Client: The target is a DRBM domain-containing protein from an unclassified Peniophora.

Target sequence: MSEQVPKFSDSIDYIVRLHNYLSRIKQVDKFEWVCSVSGAANNHIHTAQAKLNGEVIAIGTGSARNVAKRLAAYDALSKLEPGQLV

Starting nanobody, numbered sequentially along the chain: QVQLVESGGGSVQAGGSLRLSCAASGSLFGFNAMGWYRQAPGKQRELVAAIGLVGITKYADFVKGRFTISRDNAKNTVYLQMNSLKPEDTAVYYCKARNVRVSRGYRLYDYWGQGTQVTVSS

All structures and binding outcomes here are computed predictions, not laboratory measurements.

The first trial makes p.Val102Thr and p.Ser103Thr in the binder's CDR3. How does it fare?

Consultant: It ranks about the same, so the starting design remains the incumbent, the best so far. Neither original residue has a lasting contact. Thr102 is shaped like valine but carries a hydroxyl, and it hydrogen-bonds to the backbone of target Ile59 while resting against target Leu71. Thr103 only grazes target Thr61. The new bond may merely repay the cost of taking a polar group out of water.

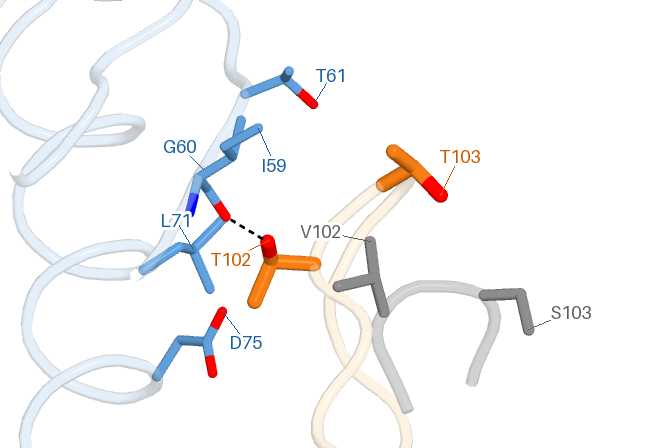
The p.Val102Thr and p.Ser103Thr substitutions, with old side chains in gray, new ones in orange, and target residues including Ile59, Thr61 and Leu71 in blue. These views use one predicted model apiece and draw its polar contacts as dashes; the discussion ignores those that don't recur across predictions.

Client: What about p.Val54Leu in CDR2 with p.Leu108Glu in CDR3?

Consultant: Predicted affinity is essentially unchanged, and neither is kept. Val54 meets target Leu80, and the longer leucine also reaches target Gln27 and Leu52. Glu108 keeps leucine's contact with target Tyr74, adds a hydrogen bond to it and lies against target Lys7. However, the binder's framework Tyr37 loses its hydrogen bond to the backbone of target Leu85, which may offset the gains.

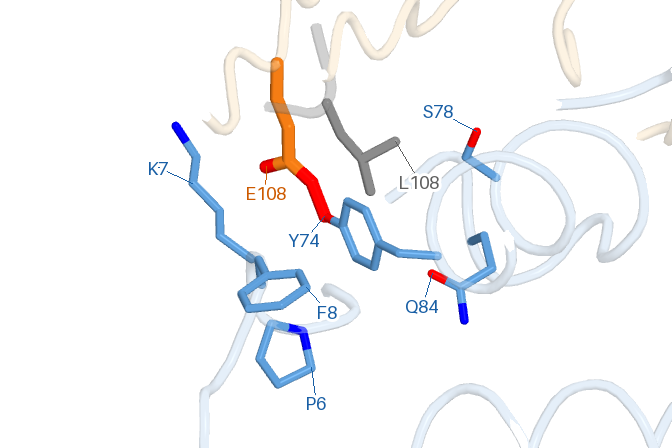
The p.Leu108Glu substitution with target Pro6, Lys7 and Tyr74.

Client: And p.Lys58Asn in CDR2 with p.Leu108Ile?

Consultant: That pair is predicted to impair binding and is dropped. In the incumbent, Lys58 leans on target Pro82 and Leu108 on target Tyr74. The variant cannot be placed reliably, so its contacts are unknown. Asparagine lacks the long hydrocarbon stem that lysine can lay against a proline ring, but either substitution could be responsible.

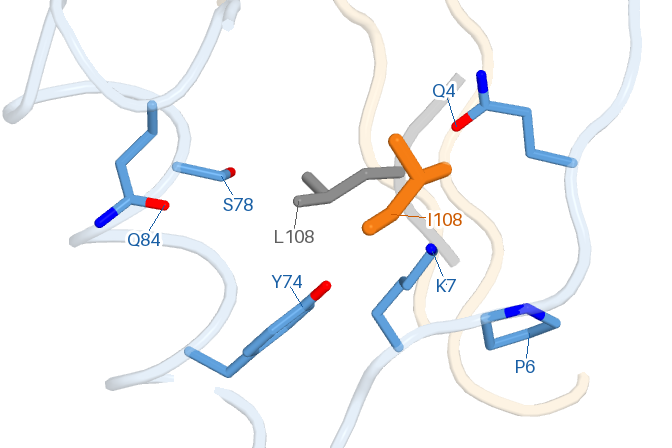
The p.Leu108Ile substitution with target Pro6, Lys7 and Tyr74.

Client: What happens with p.Ser103Thr and p.Tyr106Ile, both in CDR3?

Consultant: Predicted affinity rises, and this becomes the incumbent. Tyr106 contacts target Leu71 and Tyr74. Ile106 keeps both and adds Pro6 and Phe8, near the target's N-terminus. A compact aliphatic side chain may fit better between that segment and the target's helix than a broad ring does. Thr103 again just brushes target Thr61, so the contacts point toward position 106, although its effect is not isolated.

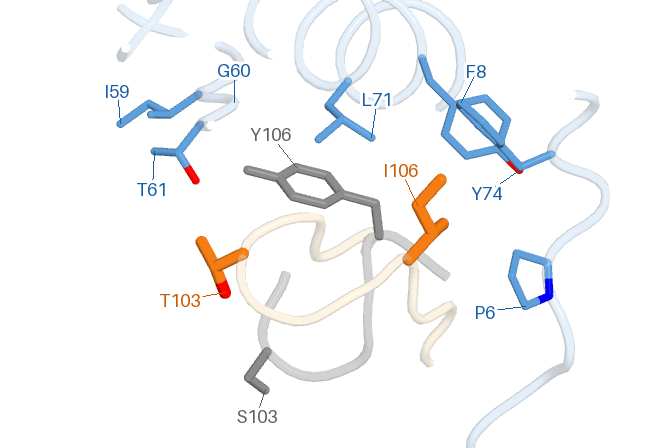
The p.Tyr106Ile and p.Ser103Thr substitutions with target Pro6, Phe8, Thr61, Leu71 and Tyr74.

Client: How do p.Leu53Ala and p.Lys58Tyr do in CDR2?

Consultant: The design ranks far worse, and the incumbent stands. Leu53 nestles among target Ile57, Lys79 and Leu80, with a main-chain hydrogen bond to Lys79, while binder Lys58 meets target Pro82. No dependable arrangement emerges for the variant. Alanine would remove much of leucine's nonpolar surface, and tyrosine might fit poorly beside the proline, but the two effects cannot be separated.

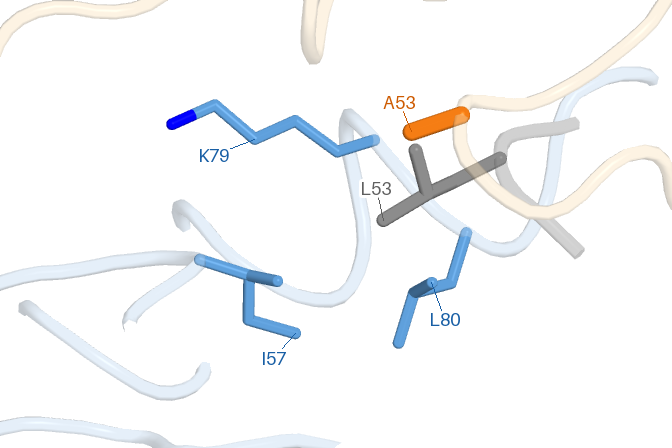
The p.Leu53Ala substitution with target Ile57, Lys79 and Leu80.

Client: What does p.Leu108Ile do alone?

Consultant: It leaves predicted affinity about level and is not adopted. In this incumbent, Leu108 touches target Pro6 and shares a backbone hydrogen bond with target Gln4. Ile108 only skims target Tyr74. Those thinner contacts do not explain the unchanged ranking, though they suggest that leucine contributes little here.

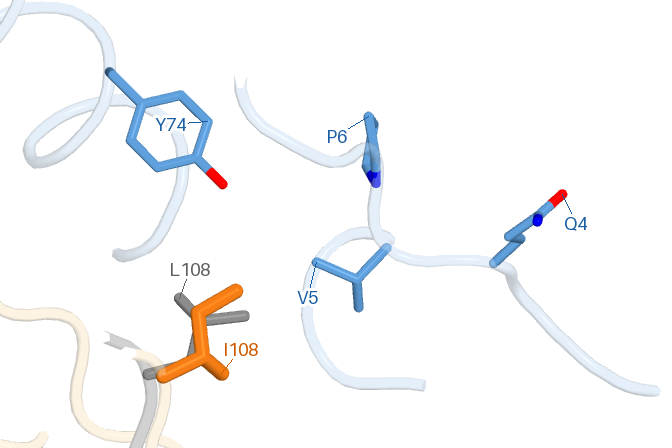
The p.Leu108Ile substitution with target Gln4, Pro6 and Tyr74.

Client: The next trial combines p.Leu53His in CDR2 with p.Val100Leu in CDR3. What is the result?

Consultant: It is predicted to bind worse, so both are set aside. Leu53 occupies the patch around target Ile57 and Leu80, and Val100 sits against Tyr74 and Ser78 on the target's helix. The new contacts are too uncertain to describe. Polar histidine may suit the greasy patch less well, or the larger leucine may crowd the helix.

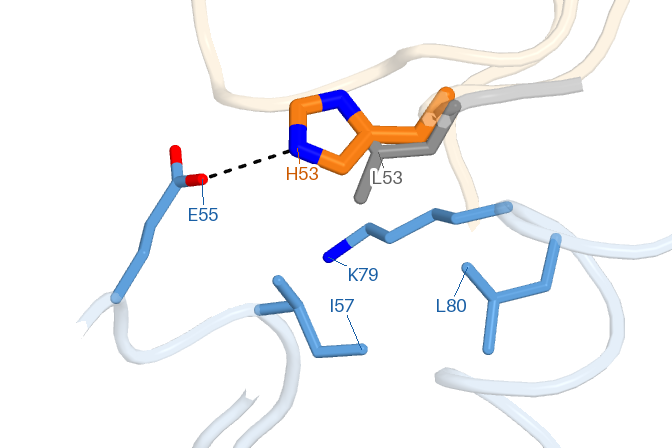
The p.Leu53His substitution with target Glu55, Ile57, Lys79 and Leu80.

Client: And p.Leu53Val by itself?

Consultant: Predicted affinity falls, and leucine stays. Val53 preserves the backbone bond to target Lys79 and the contacts with target Lys79 and Leu80, but no longer reaches target Ile57. Binder Val54 picks up target Leu52, apparently without making up the difference. Since valine is also hydrophobic, position 53 seems to need leucine's reach as well as its chemistry.

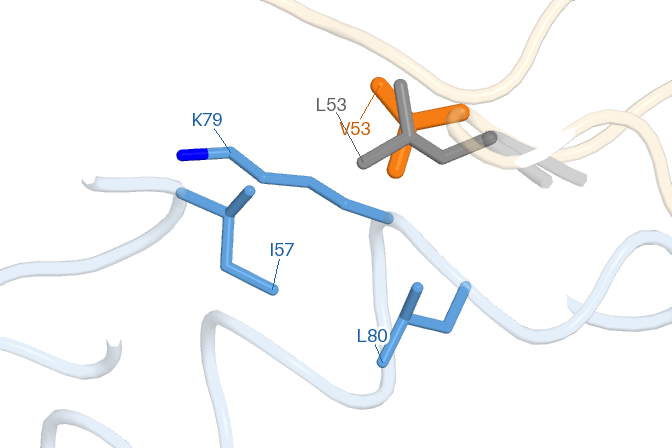
The p.Leu53Val substitution with target Ile57, Lys79 and Leu80.

Client: How do p.Val54Leu and p.Leu108Glu fare on the present incumbent?

Consultant: Here they are predicted to improve binding, and both are carried forward. Leu54 again extends valine's contact with target Leu80 to include Gln27 and Leu52. Where Leu108 meets target Gln4 and Pro6, Glu108 lies against target Pro6, Lys7 and Tyr74, hydrogen-bonding to Tyr74 and the Lys7 backbone. Binder Arg98 also comes against target Lys7, a pairing of positive charges that the glutamate may soften.

The same pair makes no predicted difference on the starting design, so its value appears to depend on Thr103, Ile106 or both. Perhaps Ile106 holds the target's N-terminal segment where glutamate can use it.

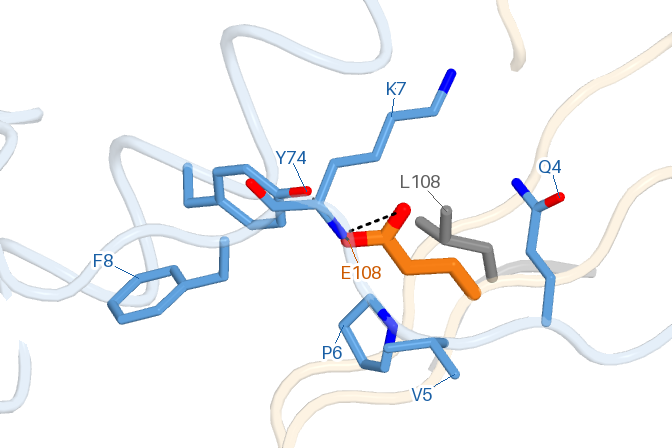
The p.Leu108Glu substitution with target Gln4, Pro6, Lys7 and Tyr74.

Client: What about p.Gly52Asn in CDR2 with p.Asp110Gly in CDR3?

Consultant: They are predicted to destabilize the complex greatly, and neither is kept. Gly52 lies at the edge of contact with target Lys79, Leu80 and Pro82, and Asp110 makes a main-chain hydrogen bond with target Ser2. The variant has no trustworthy placement. Asparagine may be too bulky at 52, while glycine at 110 could loosen the loop that presents that bond.

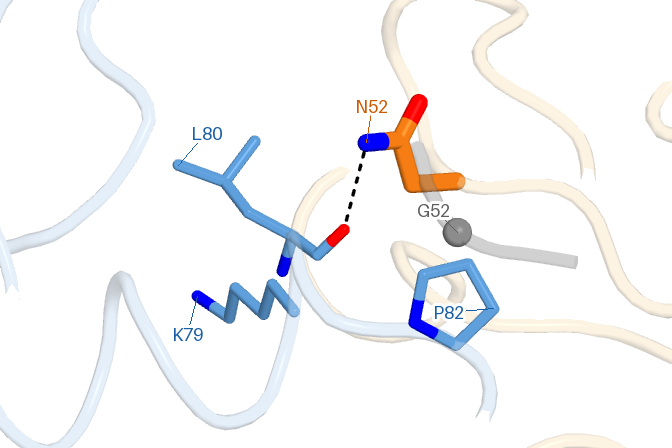
The p.Gly52Asn substitution with target Lys79, Leu80 and Pro82.

Client: And p.Gly52Ala alone?

Consultant: Predicted affinity falls sharply, so glycine remains. Ala52 presses against target Leu80 and Pro82, and the nanobody shifts. Binder Asn32 gains contacts with target Ser78 and Lys79, including a hydrogen bond to the serine. Meanwhile, binder Phe31 loses target Lys79, and binder Leu53 loses target Ile57 and Leu80. Even a methyl group seems enough to lever the neighboring leucine out of its seat.

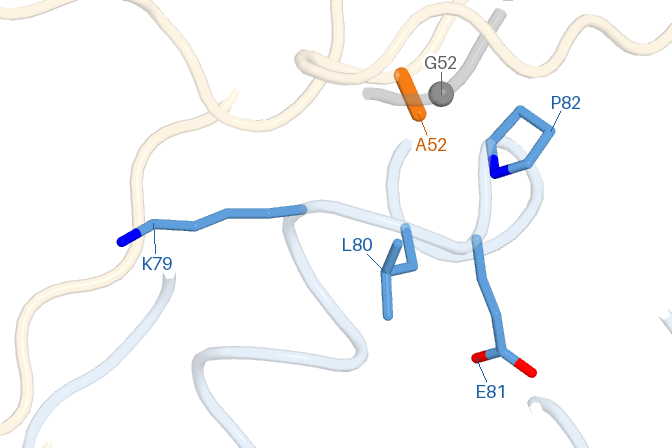
The p.Gly52Ala substitution with target Lys79, Leu80 and Pro82.

Client: What does p.Tyr109His do in CDR3?

Consultant: It ranks worse and is discarded. Tyr109 has glancing contact with target Ser2 and Glu3, and histidine has equally light contact with target Gln4. Those local differences explain little. Binder Arg98 also loses its contact with target Leu85, so the cost may be indirect, through the shape of the loop.

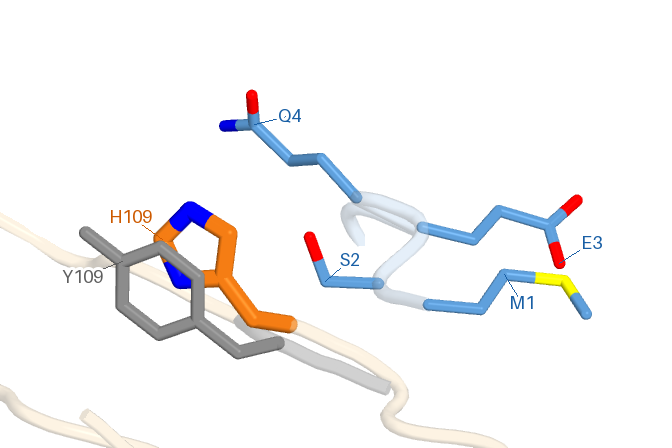
The p.Tyr109His substitution with target Ser2, Glu3 and Gln4.

Client: How about p.Ala50Leu and p.Thr57Val in CDR2?

Consultant: This variant is predicted to bind far worse, leaving the incumbent in place. Ala50 fits against target Pro82 and Leu85, while Thr57 scarcely reaches that proline. With no reliable geometry for the variant, the cause is uncertain. Leucine could overfill a space suited to alanine, though the loss of threonine's hydroxyl may matter too.

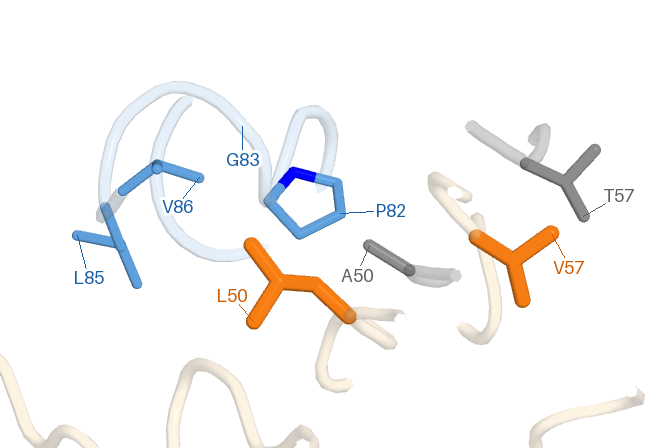
The p.Ala50Leu and p.Thr57Val substitutions with target Pro82, Leu85 and Val86.

Client: What comes of p.Gly35Lys in CDR1 with p.Leu53His?

Consultant: The pair is predicted to impair binding severely and is dropped. His53 hydrogen-bonds to target Glu55 and keeps the target Leu80 contact and Lys79 backbone bond, but gives up leucine's packing against Ile57 and Lys79. Lys35, like the glycine, only grazes target Leu85, and now Pro82 as well.

Elsewhere, binder Ala50 and Lys96 both lose their hold on target Leu85, suggesting that the added lysine disturbs the seat for the target's C-terminal end. New contacts from binder Phe31 to target Ile57 and binder Val100 to target Asp75 do not appear to compensate. Either substitution, or both, could carry the penalty.

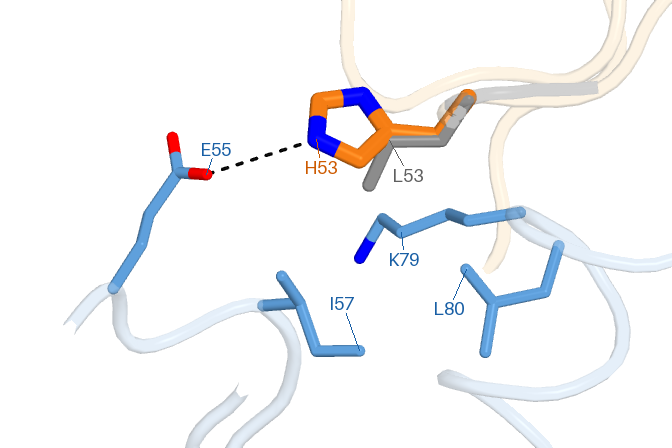
The p.Leu53His substitution with target Glu55, Ile57, Lys79 and Leu80.

Client: And p.Val102Ile in CDR3?

Consultant: It ranks far worse, so valine is retained. In the incumbent, Val102 sits snugly against target Leu71 and Asp75. Isoleucine makes only faint contact with those residues and with target Ile59 and Gly60. Its extra carbon may stop the loop from settling against the helix, so a larger hydrophobic residue ends up packing less well.

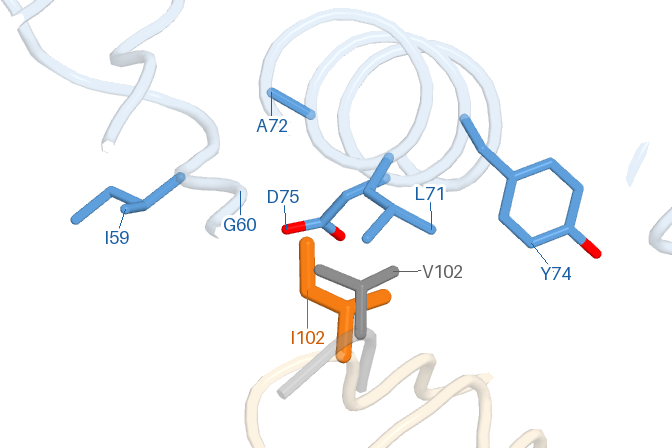
The p.Val102Ile substitution with target Ile59, Gly60, Leu71 and Asp75.

Client: What about p.Tyr111Phe, also in CDR3?

Consultant: It is predicted to stabilize the complex and joins the incumbent. Tyr111 has no persistent contact, whereas Phe111 rests against target Met1. Removing the hydroxyl leaves a wholly nonpolar ring, plausibly a better partner for methionine. As the only substitution it earns the credit, although chain ends are often mobile and that contact deserves some caution.

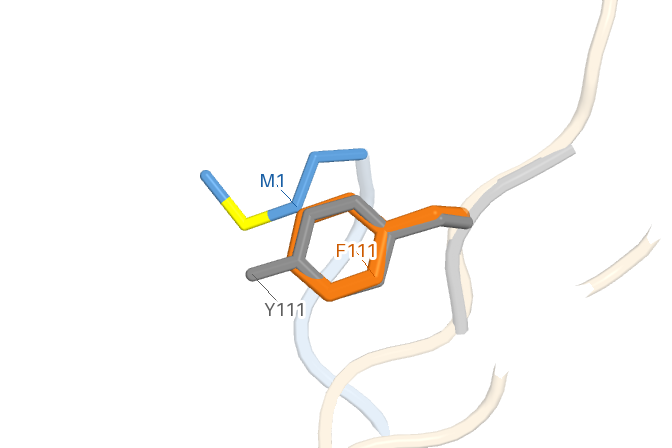
The p.Tyr111Phe substitution with target Met1.

Client: How does p.Gly52Ala do when paired with p.Val102Thr?

Consultant: Predicted affinity falls, and neither is adopted. Thr102 keeps valine's contacts with target Leu71 and Asp75 and adds hydrogen bonds to the backbones of target Ile59 and Thr61. Ala52 again bears on target Leu80 and Pro82, and binder Asn32 gains hydrogen bonds to target Asp75 and Ser78. Yet binder Leu53 loses target Ile57 and its backbone bond to target Lys79, and binder Phe31 loses target Glu55. Both Ala52 variants thus disturb Leu53, which may outweigh the extra polar contacts.

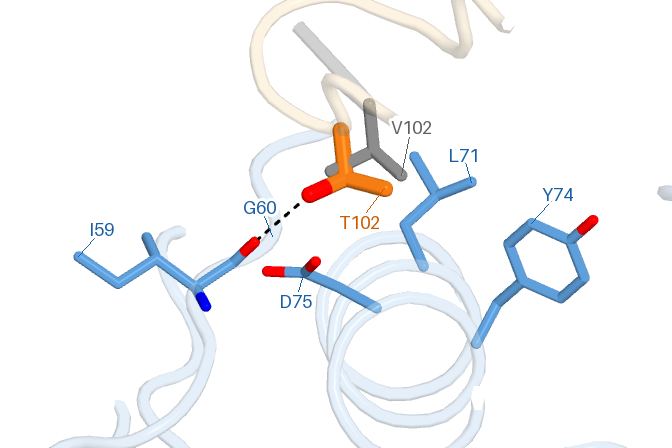
The p.Val102Thr substitution with target Ile59, Leu71 and Asp75.

Client: And p.Val102Thr with p.Tyr109His?

Consultant: That design is predicted to bind much worse, and the incumbent holds. Thr102 makes the same contacts as in the previous trial, while binder Val100 gains target Asp75 and binder Thr103 gains target Ile59 and Thr61. But Tyr109, which in this incumbent lies against target Met1 and Glu3, gives way to a histidine with no stable partner. That fits histidine's poorer ranking alone, though threonine may share in this larger loss.

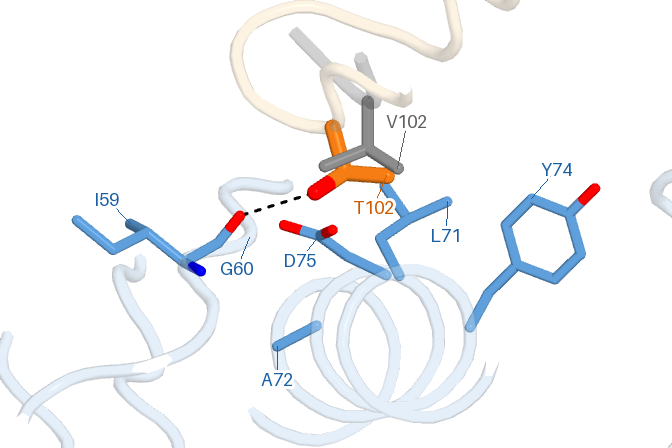
The p.Val102Thr substitution with target Ile59, Gly60, Leu71 and Asp75.

Client: What happens with p.Leu54Ala in CDR2 and p.Lys96Asn in CDR3?

Consultant: Predicted affinity falls steeply, and both are rejected. Leu54 spans target Gln27, Leu52 and Leu80, and Lys96 lies along target Leu85 while hydrogen-bonding to its backbone. The variant's position on the target is unresolved. Both replacements are shorter and may fall short of those partners, but their separate costs are unknown.

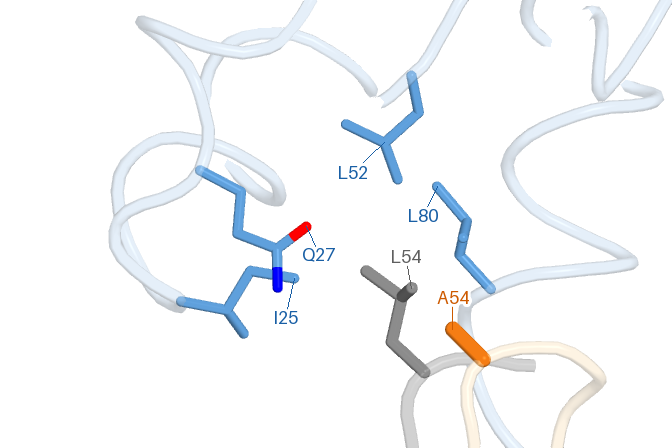
The p.Leu54Ala substitution with target Gln27, Leu52 and Leu80.

Client: Which design is best overall?

Consultant: The incumbent carrying p.Val54Leu, p.Ser103Thr, p.Tyr106Ile, p.Leu108Glu and p.Tyr111Phe. It ranks far better than the start, and its interface is predicted with moderate confidence.

Final sequence: QVQLVESGGGSVQAGGSLRLSCAASGSLFGFNAMGWYRQAPGKQRELVAAIGLLGITKYADFVKGRFTISRDNAKNTVYLQMNSLKPEDTAVYYCKARNVRVTRGIREYDFWGQGTQVTVSS

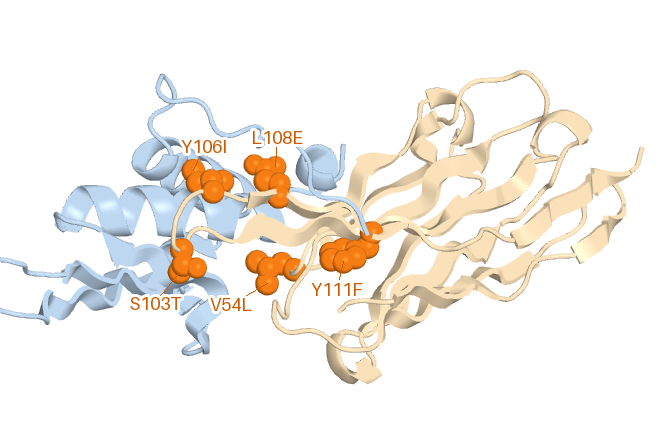
The whole final complex, with the target in pale blue, the binder in pale orange and the side chains that differ from the start as orange spheres.

Client: What does this target want from a binder?

Consultant: The predictions favor closely sized, mostly nonpolar side chains. In CDR2, that means leucine at 53 to reach target Ile57 and Leu80, and leucine at 54 to extend toward target Gln27 and Leu52, with glycine at 52 leaving them room to settle. Binder Ala50, Ile56 and Lys58 surround target Pro82, while the long side chains of binder Lys96 and Arg98 meet target Leu85.

Further along CDR3, they favor valines at 100 and 102 against the target's helix, and isoleucine at 106 bridging target Leu71 and Tyr74 to Pro6 and Phe8. In that setting, glutamate at 108 supplies hydrogen bonds to target Lys7 and Tyr74. Binder Tyr109 and Phe111 offer aromatic rings to the target's N-terminus, with Asp110 bonding to its backbone. The gains involving 54, 106 and 108 come from paired substitutions, so those preferences are less certain.

The predictions argue most directly against adding a side chain at 52, shortening Leu53, enlarging Val102 or putting histidine at 109. Paired trials also caution against bulk at 35 and 50, histidine at 53, and shorter residues at 54 and 96. Extra hydrogen bonds are not favored when they come at the expense of existing hydrophobic packing.